# Side-chain replacements in a minibinder against a deazaflavin-dependent nitroreductase

The target was the deazaflavin-dependent nitroreductase of Mycobacteroides, possibly a single domain of it.

Target sequence: MPRGVGVLTTIGRKSGSPRVTYVKAVRDGDRAYLAAITGRHTLWVKNIQANPQVSLRLTDGTYSGAARPIAPGDPVYDAARERFCGVIHPFDYVENMFHRKGLPSRRKIIELHRAWFEGGAPLVVELDTRA

Starting minibinder: NDEEFEKKVIAALELLEKKIKKVKAKGGDDEEVREDKAELKAAIEEMLEIVKSSGKDKDALLKMLKKVIKLL

This is the structural model for those sequences.
């Protein structure tokens, strides 16, 4: 997996079956930060609200963990926003072309990621790294 | 799927090619434009190496990446 990308597995709130989604995921030690760009009504966010147990595949492995939404005022919010915005993959330059005018740049990518984090539904995953 | 992803990336690179040519036509050599171009070139070069190391036959994508690098 490229940096800044993860494969999130949640438990379907109605079916109980695993649901697999590609997400922007940024690791910070025993935590990972996510954001649902379309907000709290996103299916996998609803699954997490019903059952916070998730599996998250990152660059260096697959981890189980507990996910929860975060909001301004949460102790982890500012650090989560900074990490989520600052981890840039070269394909982010391609994606930025569809969202901003002019040449893509690091500044424009950070602005887009910040808009996603602040305007969407940000989450933290507490990773189980003891295995 | 993989073919649809490749088509979307190629389309984005074609749009980027047009934007680069437009900037050059306006004589955009100010420091901000020059820094943006250098940063973008490095990102496209990294993307090229990722695609080459995938072991998949992506000739159209590789050609387009190389074309954009030459423009930057």
């Amino acid at each position: 997996m490229p940096r800044g990308v993860g494969v999130l597995t949640t438990i379907g709130r109605k079916s109980g079956s695993p649901r697999v989604t590609y997400v922007k995921a940024v690791r910070d030690g025993d935590r990972a930060y996510l954001a649902a760009i379309t907000g709290r009504h996103t299916l996998w966010v609803k699954n997490i609200q019903a059952n916070p147990q998730v599996s998250l595949r990152l660059t260096d492995g697959t981890y189980s963990g507990a996910a929860r939404p975060i909001a301004p005022g949460d102790p982890v919010y500012d650090a989560a926003r900074e990490r989520f915005c600052g981890v840039i993959h070269p394909f982010d330059y391609v994606e930025n072309m569809f969202h901003r005018k002019g040449l893509p740049s690091r500044r424009k990518i950070i602005e887009l990621h910040r808009a996603w984090f602040e305007g969407g539904a940000p989450l933290v995953v507490e990773l189980d790294t003891r295995a | 799927n993989d073919e649809e992803f490749e088509k979307k990336v190629i389309a984005a690179l074609e749009l980027l090619e047009k934007k680069i040519k437009k900037v050059k036509a306006k004589g955009g050599d100010d420091e901000e434009v020059r820094e943006d171009k250098a940063e973008l070139k490095a990102a496209i070069e990294e993307m090229l190496e990722i695609v080459k190391s995938s072991g998949k036959d992506k000739d159209a994508l590789l050609k387009m990446l190389k074309k954009v690098i030459k423009l930057l």

All structures and binding outcomes here were predicted by computation, and none was tested by experiment.

## 1. V9W+K19E

In the binder's first helix, Val9 touched target Phe91, while Lys19 lay against target Met97 and hydrogen-bonded to the Arg100 backbone. The mutant was predicted to strengthen binding greatly and became the template for further replacements. Trp9 spanned target Phe91, Val94 and Glu95, Glu19 met target Gly102 and Leu103, and binder Lys8 gained a salt bridge to Glu95. The broad indole probably buried more nonpolar surface, although its share of the gain was not isolated.

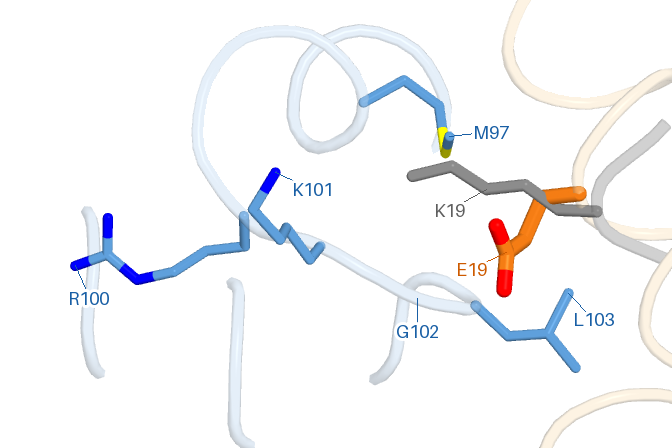
K19E beside target Met97, Arg100, Lys101, Gly102 and Leu103, with the old side chain gray, the new one orange and the target blue. Here and below, any dashes link polar atoms that lie close in one sampled model; the description keeps to bonds found in a majority of the models.

## 2. I44F+E46S

In the second helix, binder Ile44 grazed target Val94, and Glu46 formed a salt bridge with target Arg3 while resting on Pro90. This mutant came out far behind in the prediction. It could not be placed reliably on the target, so no contacts explained the loss. A bulky ring at position 44 may have disturbed the binder's own packing.

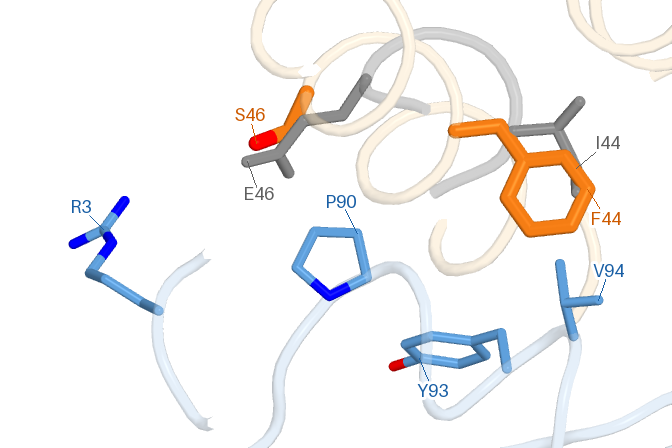
I44F+E46S with target Arg3, Pro90, Tyr93 and Val94.

## 3. L15E+A43N

Binder Leu15 covered target Met97 and Phe98, and Ala43 sat against target Pro90 and Tyr93. Predicted binding was essentially unchanged, and the template was kept. Asn43 retained alanine's partners, whereas Glu15 only brushed Met97, and binder Lys8 lost its salt bridge. The leucine's contacts therefore seemed dispensable, unless one replacement offset the other.

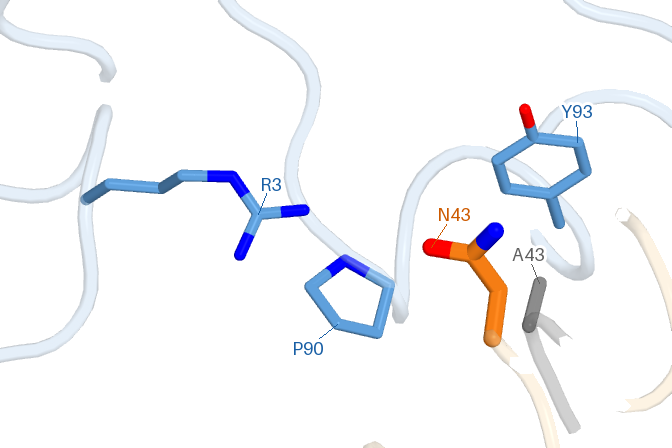
A43N near target Arg3, Pro90 and Tyr93.

## 4. E19D+A43M

The template's Glu19 lay along target Gly102 and Leu103, and its Ala43 faced target Pro90 and Tyr93. The mutant was expected to be a much weaker binder. No dependable bound arrangement emerged. Aspartate may have been too short to lie along the target loop, or methionine too long for a space that had accepted asparagine.

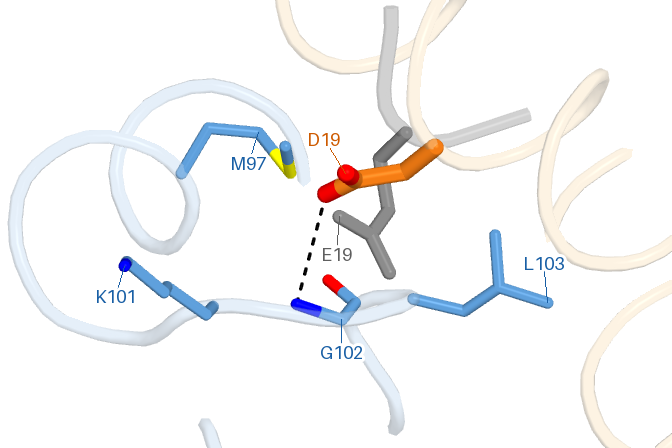
E19D with target Met97, Lys101, Gly102 and Leu103.

## 5. A12G+I50E

Binder Ala12 contacted target Val94 and Phe98, and Ile50, in the second helix, contacted target Phe91. Together the replacements were predicted to improve binding, and both were carried forward. Gly12 made only faint contact, but Glu50 formed a salt bridge with target Arg3. The binder's N-terminus also engaged: Asn1 made a backbone hydrogen bond to target Tyr22, Asp2 paired with target Arg57, and Phe5 reached target Met1. Either the new charge pair or the removal of a methyl group could have let the helices settle differently.

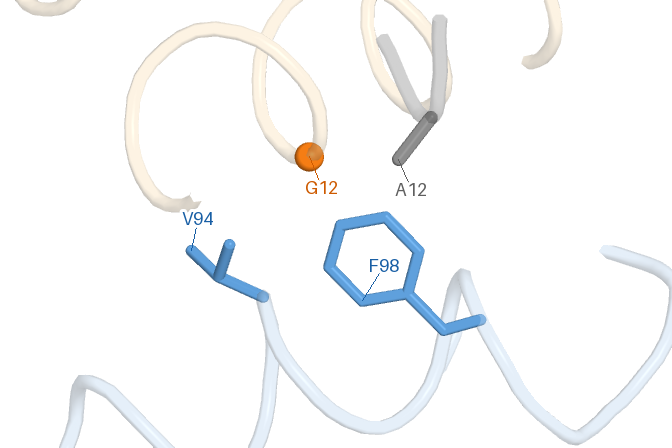
A12G opposite target Val94 and Phe98.

## 6. N1M+E46W

Binder Asn1 had its backbone bond to target Tyr22, and Glu46 engaged target Arg3 and Pro90. The prediction put this mutant behind the template. Met1 leaned on Tyr22 without the hydrogen bond, and Trp46 kept only Pro90. Binder Asp2 also parted from target Arg57. Added nonpolar bulk apparently did not repay the combined loss of polar links.

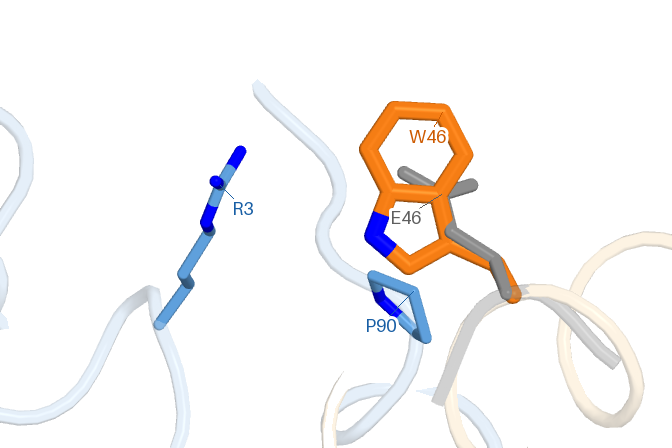
E46W beside target Arg3 and Pro90.

## 7. E19K+I20L

Binder Glu19 rested on target Met97, Gly102 and Leu103, while neighbouring Ile20 just reached Leu103. These replacements were predicted to weaken binding severely. Lys19 found no lasting partner, Leu20 remained marginal, and the binder shifted, losing its N-terminal links to target Met1, Tyr22 and Arg57. Since the opposite exchange had accompanied the first mutant's gain, lysine was the likelier cause, perhaps because it brought positive charge near target Arg100 and Lys101.

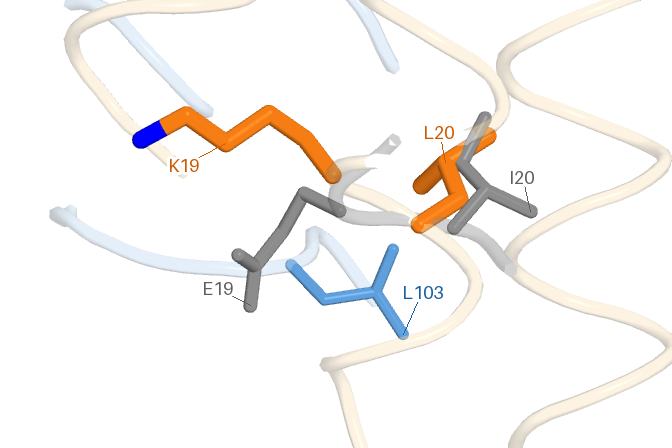
E19K+I20L near target Leu103, with the old binder superimposed on the new pose.

## 8. E39I+E46M

Glu39, in the binder's second helix, hydrogen-bonded to target Tyr93 and the Arg106 backbone, and Glu46 paired with target Arg3. The mutant came out level in the prediction and was not adopted. Ile39 stayed against Tyr93 and Met46 against target Pro90, but those polar bonds vanished, as did binder Glu50's bridge to Arg3. Neither replaced glutamate appeared essential when a moderately sized nonpolar side chain preserved some contact.

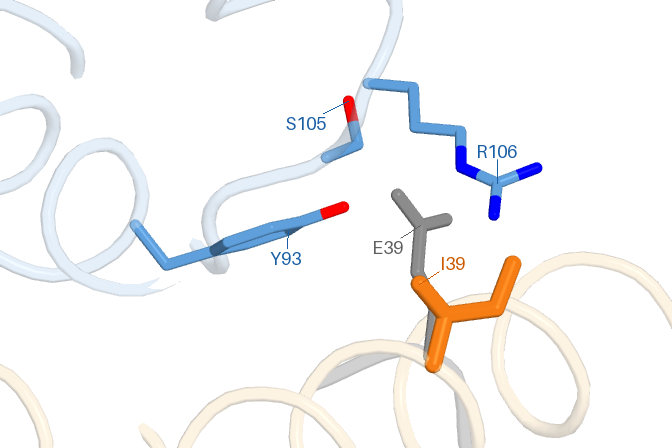
E39I with target Tyr93, Ser105 and Arg106.

## 9. L16F+I20Y

In the first helix, binder Leu16 fitted against target Met97 and Pro104, and Ile20 skimmed target Leu103. A large weakening of binding was predicted. Both new rings contacted Leu103, yet binder Trp9 lost target Val94 and Glu19 lost Met97. The larger side chains probably wedged the helix away, gaining local contact at the expense of the wider fit.

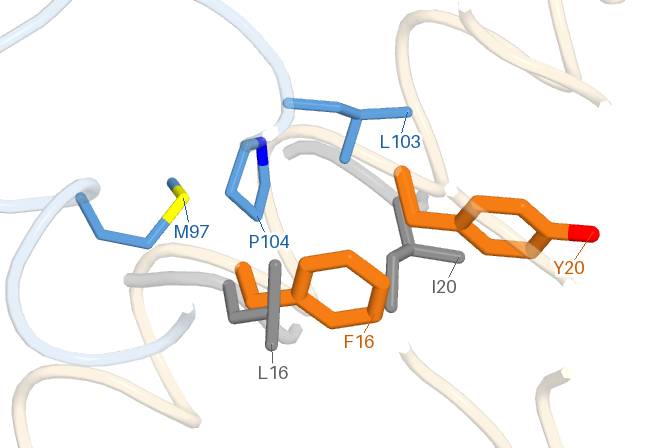
L16F+I20Y against target Met97, Leu103 and Pro104.

## 10. N1L+K37E

Binder Asn1 was bonded through its backbone to target Tyr22, and Lys37, in the second helix, lightly touched target Leu103. The mutant was expected to be a weaker binder. Leu1 kept the bond and added contact with target Val7, Val20 and Tyr22, while Glu37 stayed peripheral. Binder Met47 lost target Phe91, but otherwise the contacts offered little explanation.

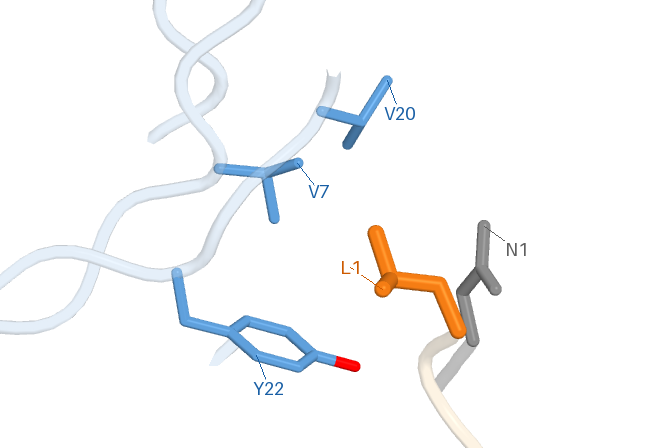
N1L among target Val7, Val20 and Tyr22.

## 11. E32Y+V33T

In the loop between the binder's first and second helices, Glu32 had no stable target partner and Val33 only grazed target Leu103. This mutant came out ahead in the prediction and became the template. Tyr32 lay over target Leu103 and Pro104 and hydrogen-bonded to the Pro104 backbone, while Thr33 made no persistent contact. Binder Glu39 traded its hydrogen bonds for a salt bridge with target Arg106. Tyrosine plausibly contributed most, since its ring and hydroxyl suit a loop offering both nonpolar side chains and exposed backbone, but it was not tested alone.

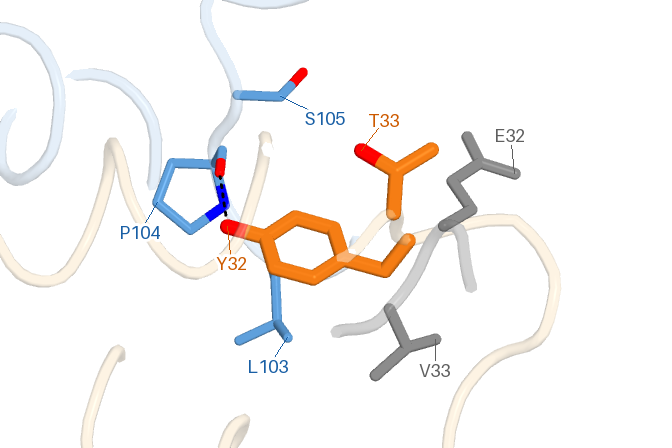
E32Y+V33T beside target Leu103, Pro104 and Ser105.

## 12. F5D+L40P

Binder Phe5 nestled among target Met1, Pro2, Val5, Tyr22 and Phe91, and Leu40 touched target Tyr93 and Pro104. The pair was predicted to impair binding. Asp5 disengaged, the N-terminal links to target Tyr22 and Arg57 disappeared, and Pro40 kept only Pro104. A carboxylate is poorly suited to a nonpolar cluster and proline tends to disrupt helices, so either could have been responsible.

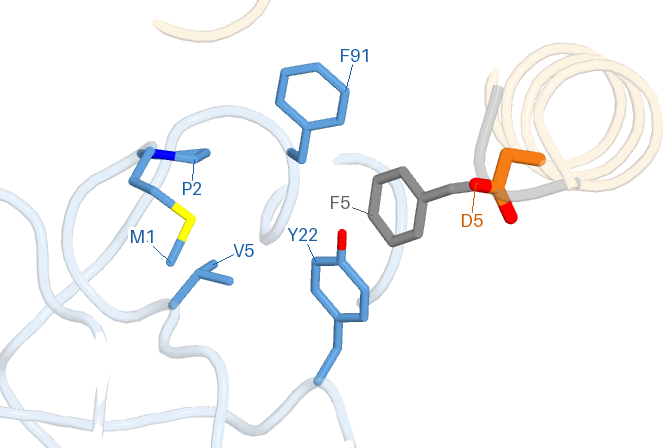
F5D with target Met1, Pro2, Val5, Tyr22 and Phe91.

## 13. N1Q+L13N

The template's Asn1 made its backbone bond to target Tyr22, and its Leu13, in the first helix, contacted target Val94. Weaker binding was predicted for the mutant. Gln1 preserved the bond, whereas Asn13 scarcely reached Val94. The likelier cost was placing a shorter, polar side chain opposite a hydrophobic one.

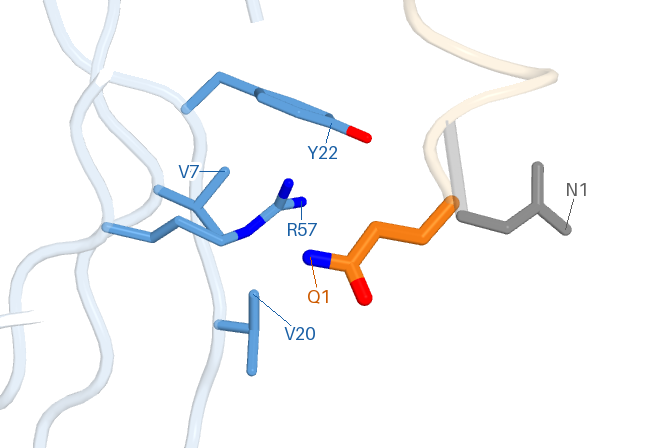
N1Q near target Val7, Val20, Tyr22 and Arg57.

## 14. W9A+L16I

Binder Trp9 covered target Pro2, Phe91 and Val94, and Leu16 met target Met97 and Pro104. The mutant fell behind in the prediction. Ile16 retained both partners, but Ala9 only brushed Phe91 and Val94, and binder Asp2 lost its salt bridge. New hydrogen bonds from binder Tyr32 and Glu39 apparently could not make up for the missing indole.

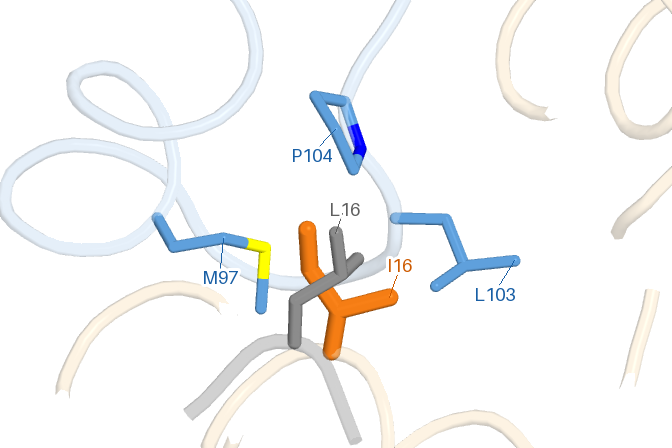
L16I against target Met97, Leu103 and Pro104.

## 15. L15W+E50D

Binder Leu15 lay on target Met97 and Phe98, while Glu50 in this template only skirted target Pro2 and Arg3. The mutant was expected to bind about as well as the template, which was retained. Trp15 kept leucine's partners and Asp50 formed a salt bridge with Arg3, but binder Ala11 lost Phe98 and Leu40 lost target Pro104. Small gains and losses may have cancelled.

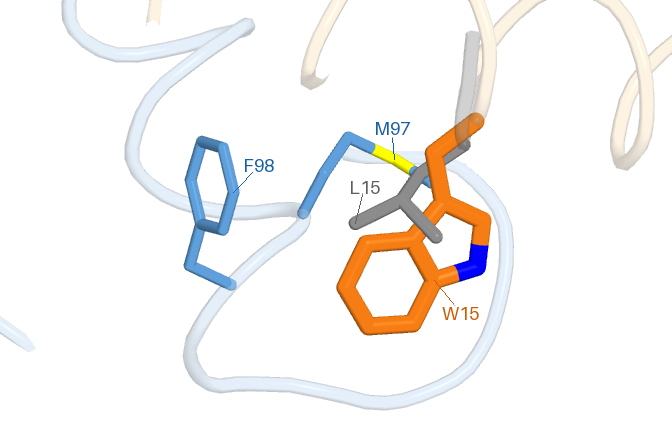
L15W beside target Met97 and Phe98.

## 16. L16F+E50R

Binder Leu16 adjoined target Met97 and Pro104, and Glu50 sat at the edge of target Pro2 and Arg3. The replacements were predicted to impair binding greatly. Phe16 kept the same neighbours, while Arg50 brought its positive charge close to Arg3. Binder Asp2, Trp9 and Leu13 lost target Arg57, Pro2 and Val94, respectively. Repulsion may have compounded the crowding suspected for Phe16 in mutant 9.

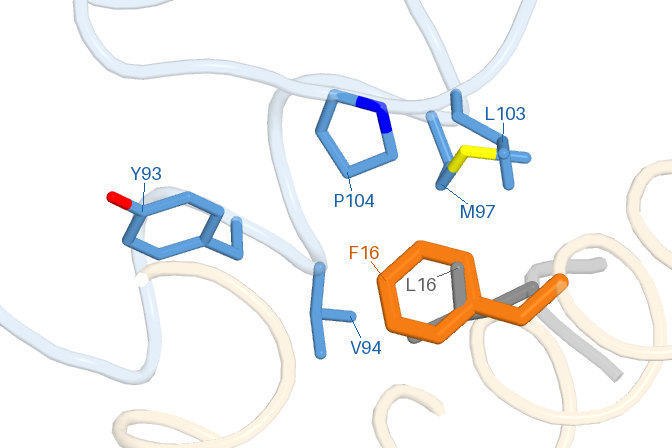
L16F with target Tyr93, Val94, Met97, Leu103 and Pro104.

## 17. F5D+E46Y

Binder Phe5 occupied the nonpolar cluster around target Tyr22 and Phe91, and Glu46 engaged target Arg3 and Pro90. This mutant was expected to be a weaker binder. Tyr46 touched Pro90 and Phe91 but gave up the salt bridge. Asp5 again had no steady partner, and the N-terminal polar links broke. The same losses in mutant 12 suggested that the phenyl ring anchored this end of the binder.

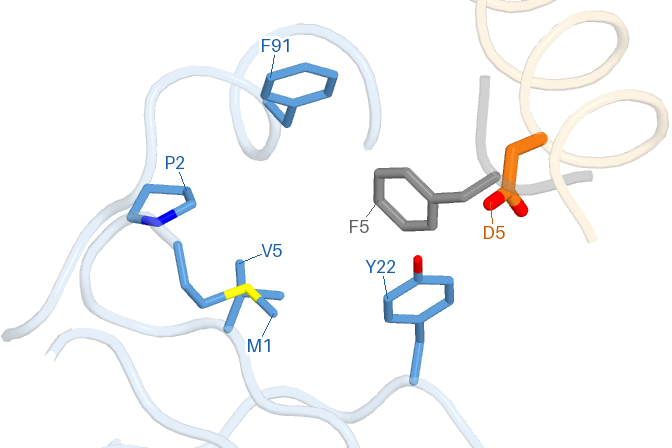
F5D and the surrounding target Met1, Pro2, Val5, Tyr22 and Phe91.

## 18. E19D+E39R

Binder Glu19 contacted target Met97, Gly102 and Leu103, and Glu39 paired with target Arg106. The prediction left the mutant far behind. Its placement was too uncertain for contacts to be assigned. Arg39 may have repelled Arg106, although Asp19 was also suspect, having featured in the similar result for mutant 4.

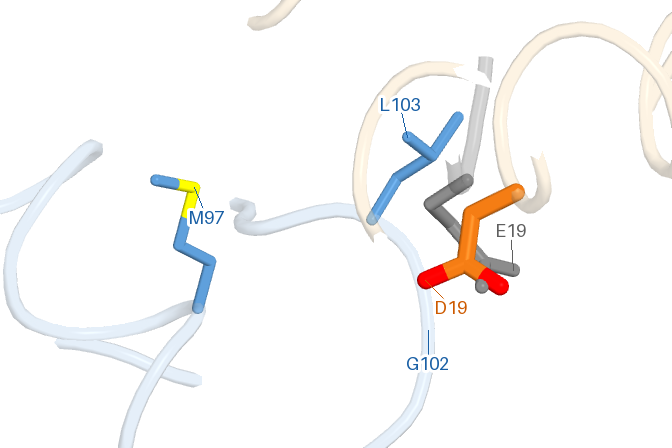
E19D beside target Met97, Gly102 and Leu103.

## 19. W9V+E50I

These replacements restored the starting residues at binder Trp9, which covered target Pro2, Phe91 and Val94, and at Glu50, which lightly touched target Pro2 and Arg3. Binding was predicted to weaken sharply. Val9 reached only Phe91, Ile50 had no lasting contact, and binder Asp2 and Phe5 lost target Arg57 and Met1, respectively. As with alanine, a small residue at position 9 seemed to loosen the N-terminal region, and removing the acid near Arg3 may have added to the loss.

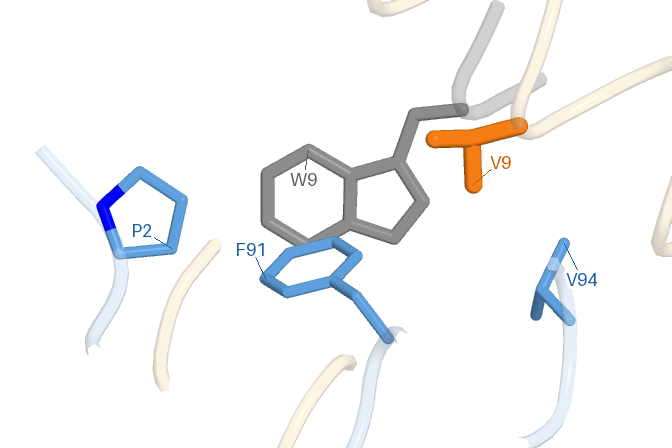
W9V opposite target Pro2, Phe91 and Val94.

## The resulting design and the target's preferences

The best design was mutant 11, which carried V9W+A12G+K19E+E32Y+V33T+I50E. Its interface was modelled with confidence, and it was expected to be a far stronger binder than the starting design.

Final sequence: NDEEFEKKWIAGLELLEKEIKKVKAKGGDDEYTREDKAELKAAIEEMLEEVKSSGKDKDALLKMLKKVIKLL

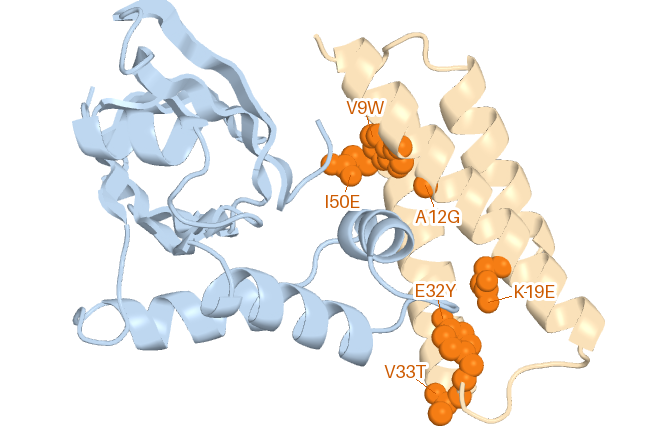
The final complex, with the target pale blue, the binder pale orange and side chains that differ from the start as orange spheres.

Because replacements came in pairs, the preferences at single positions remained inferences. The predictions favored large aromatics at binder positions 5 and 9, covering target Phe91 and the nearby N-terminus. They also favored leucine at binder positions 13 and 16, against target Val94, Met97 and Pro104, with binder Leu40, Ala43 and Met47 completing the nonpolar face. The target loop around Leu103 was best matched by binder Glu19 and Tyr32.

Acidic binder residues at positions 2, 39, 46 and 50 complemented the target's arginines, though Ile39 with Met46 was tolerated. Binder position 15 was permissive, and no mutant that replaced Asn1 matched its template.

On the binder, the predictions disfavored small residues at 5 and 9, asparagine at 13, phenylalanine at 16, lysine or aspartate at 19 and aromatics at 46. Proline in the second helix and positive charge facing target Arg3 or Arg106 also accompanied predicted losses. Added bulk appeared useful where it reached uncovered target surface without displacing the first helix.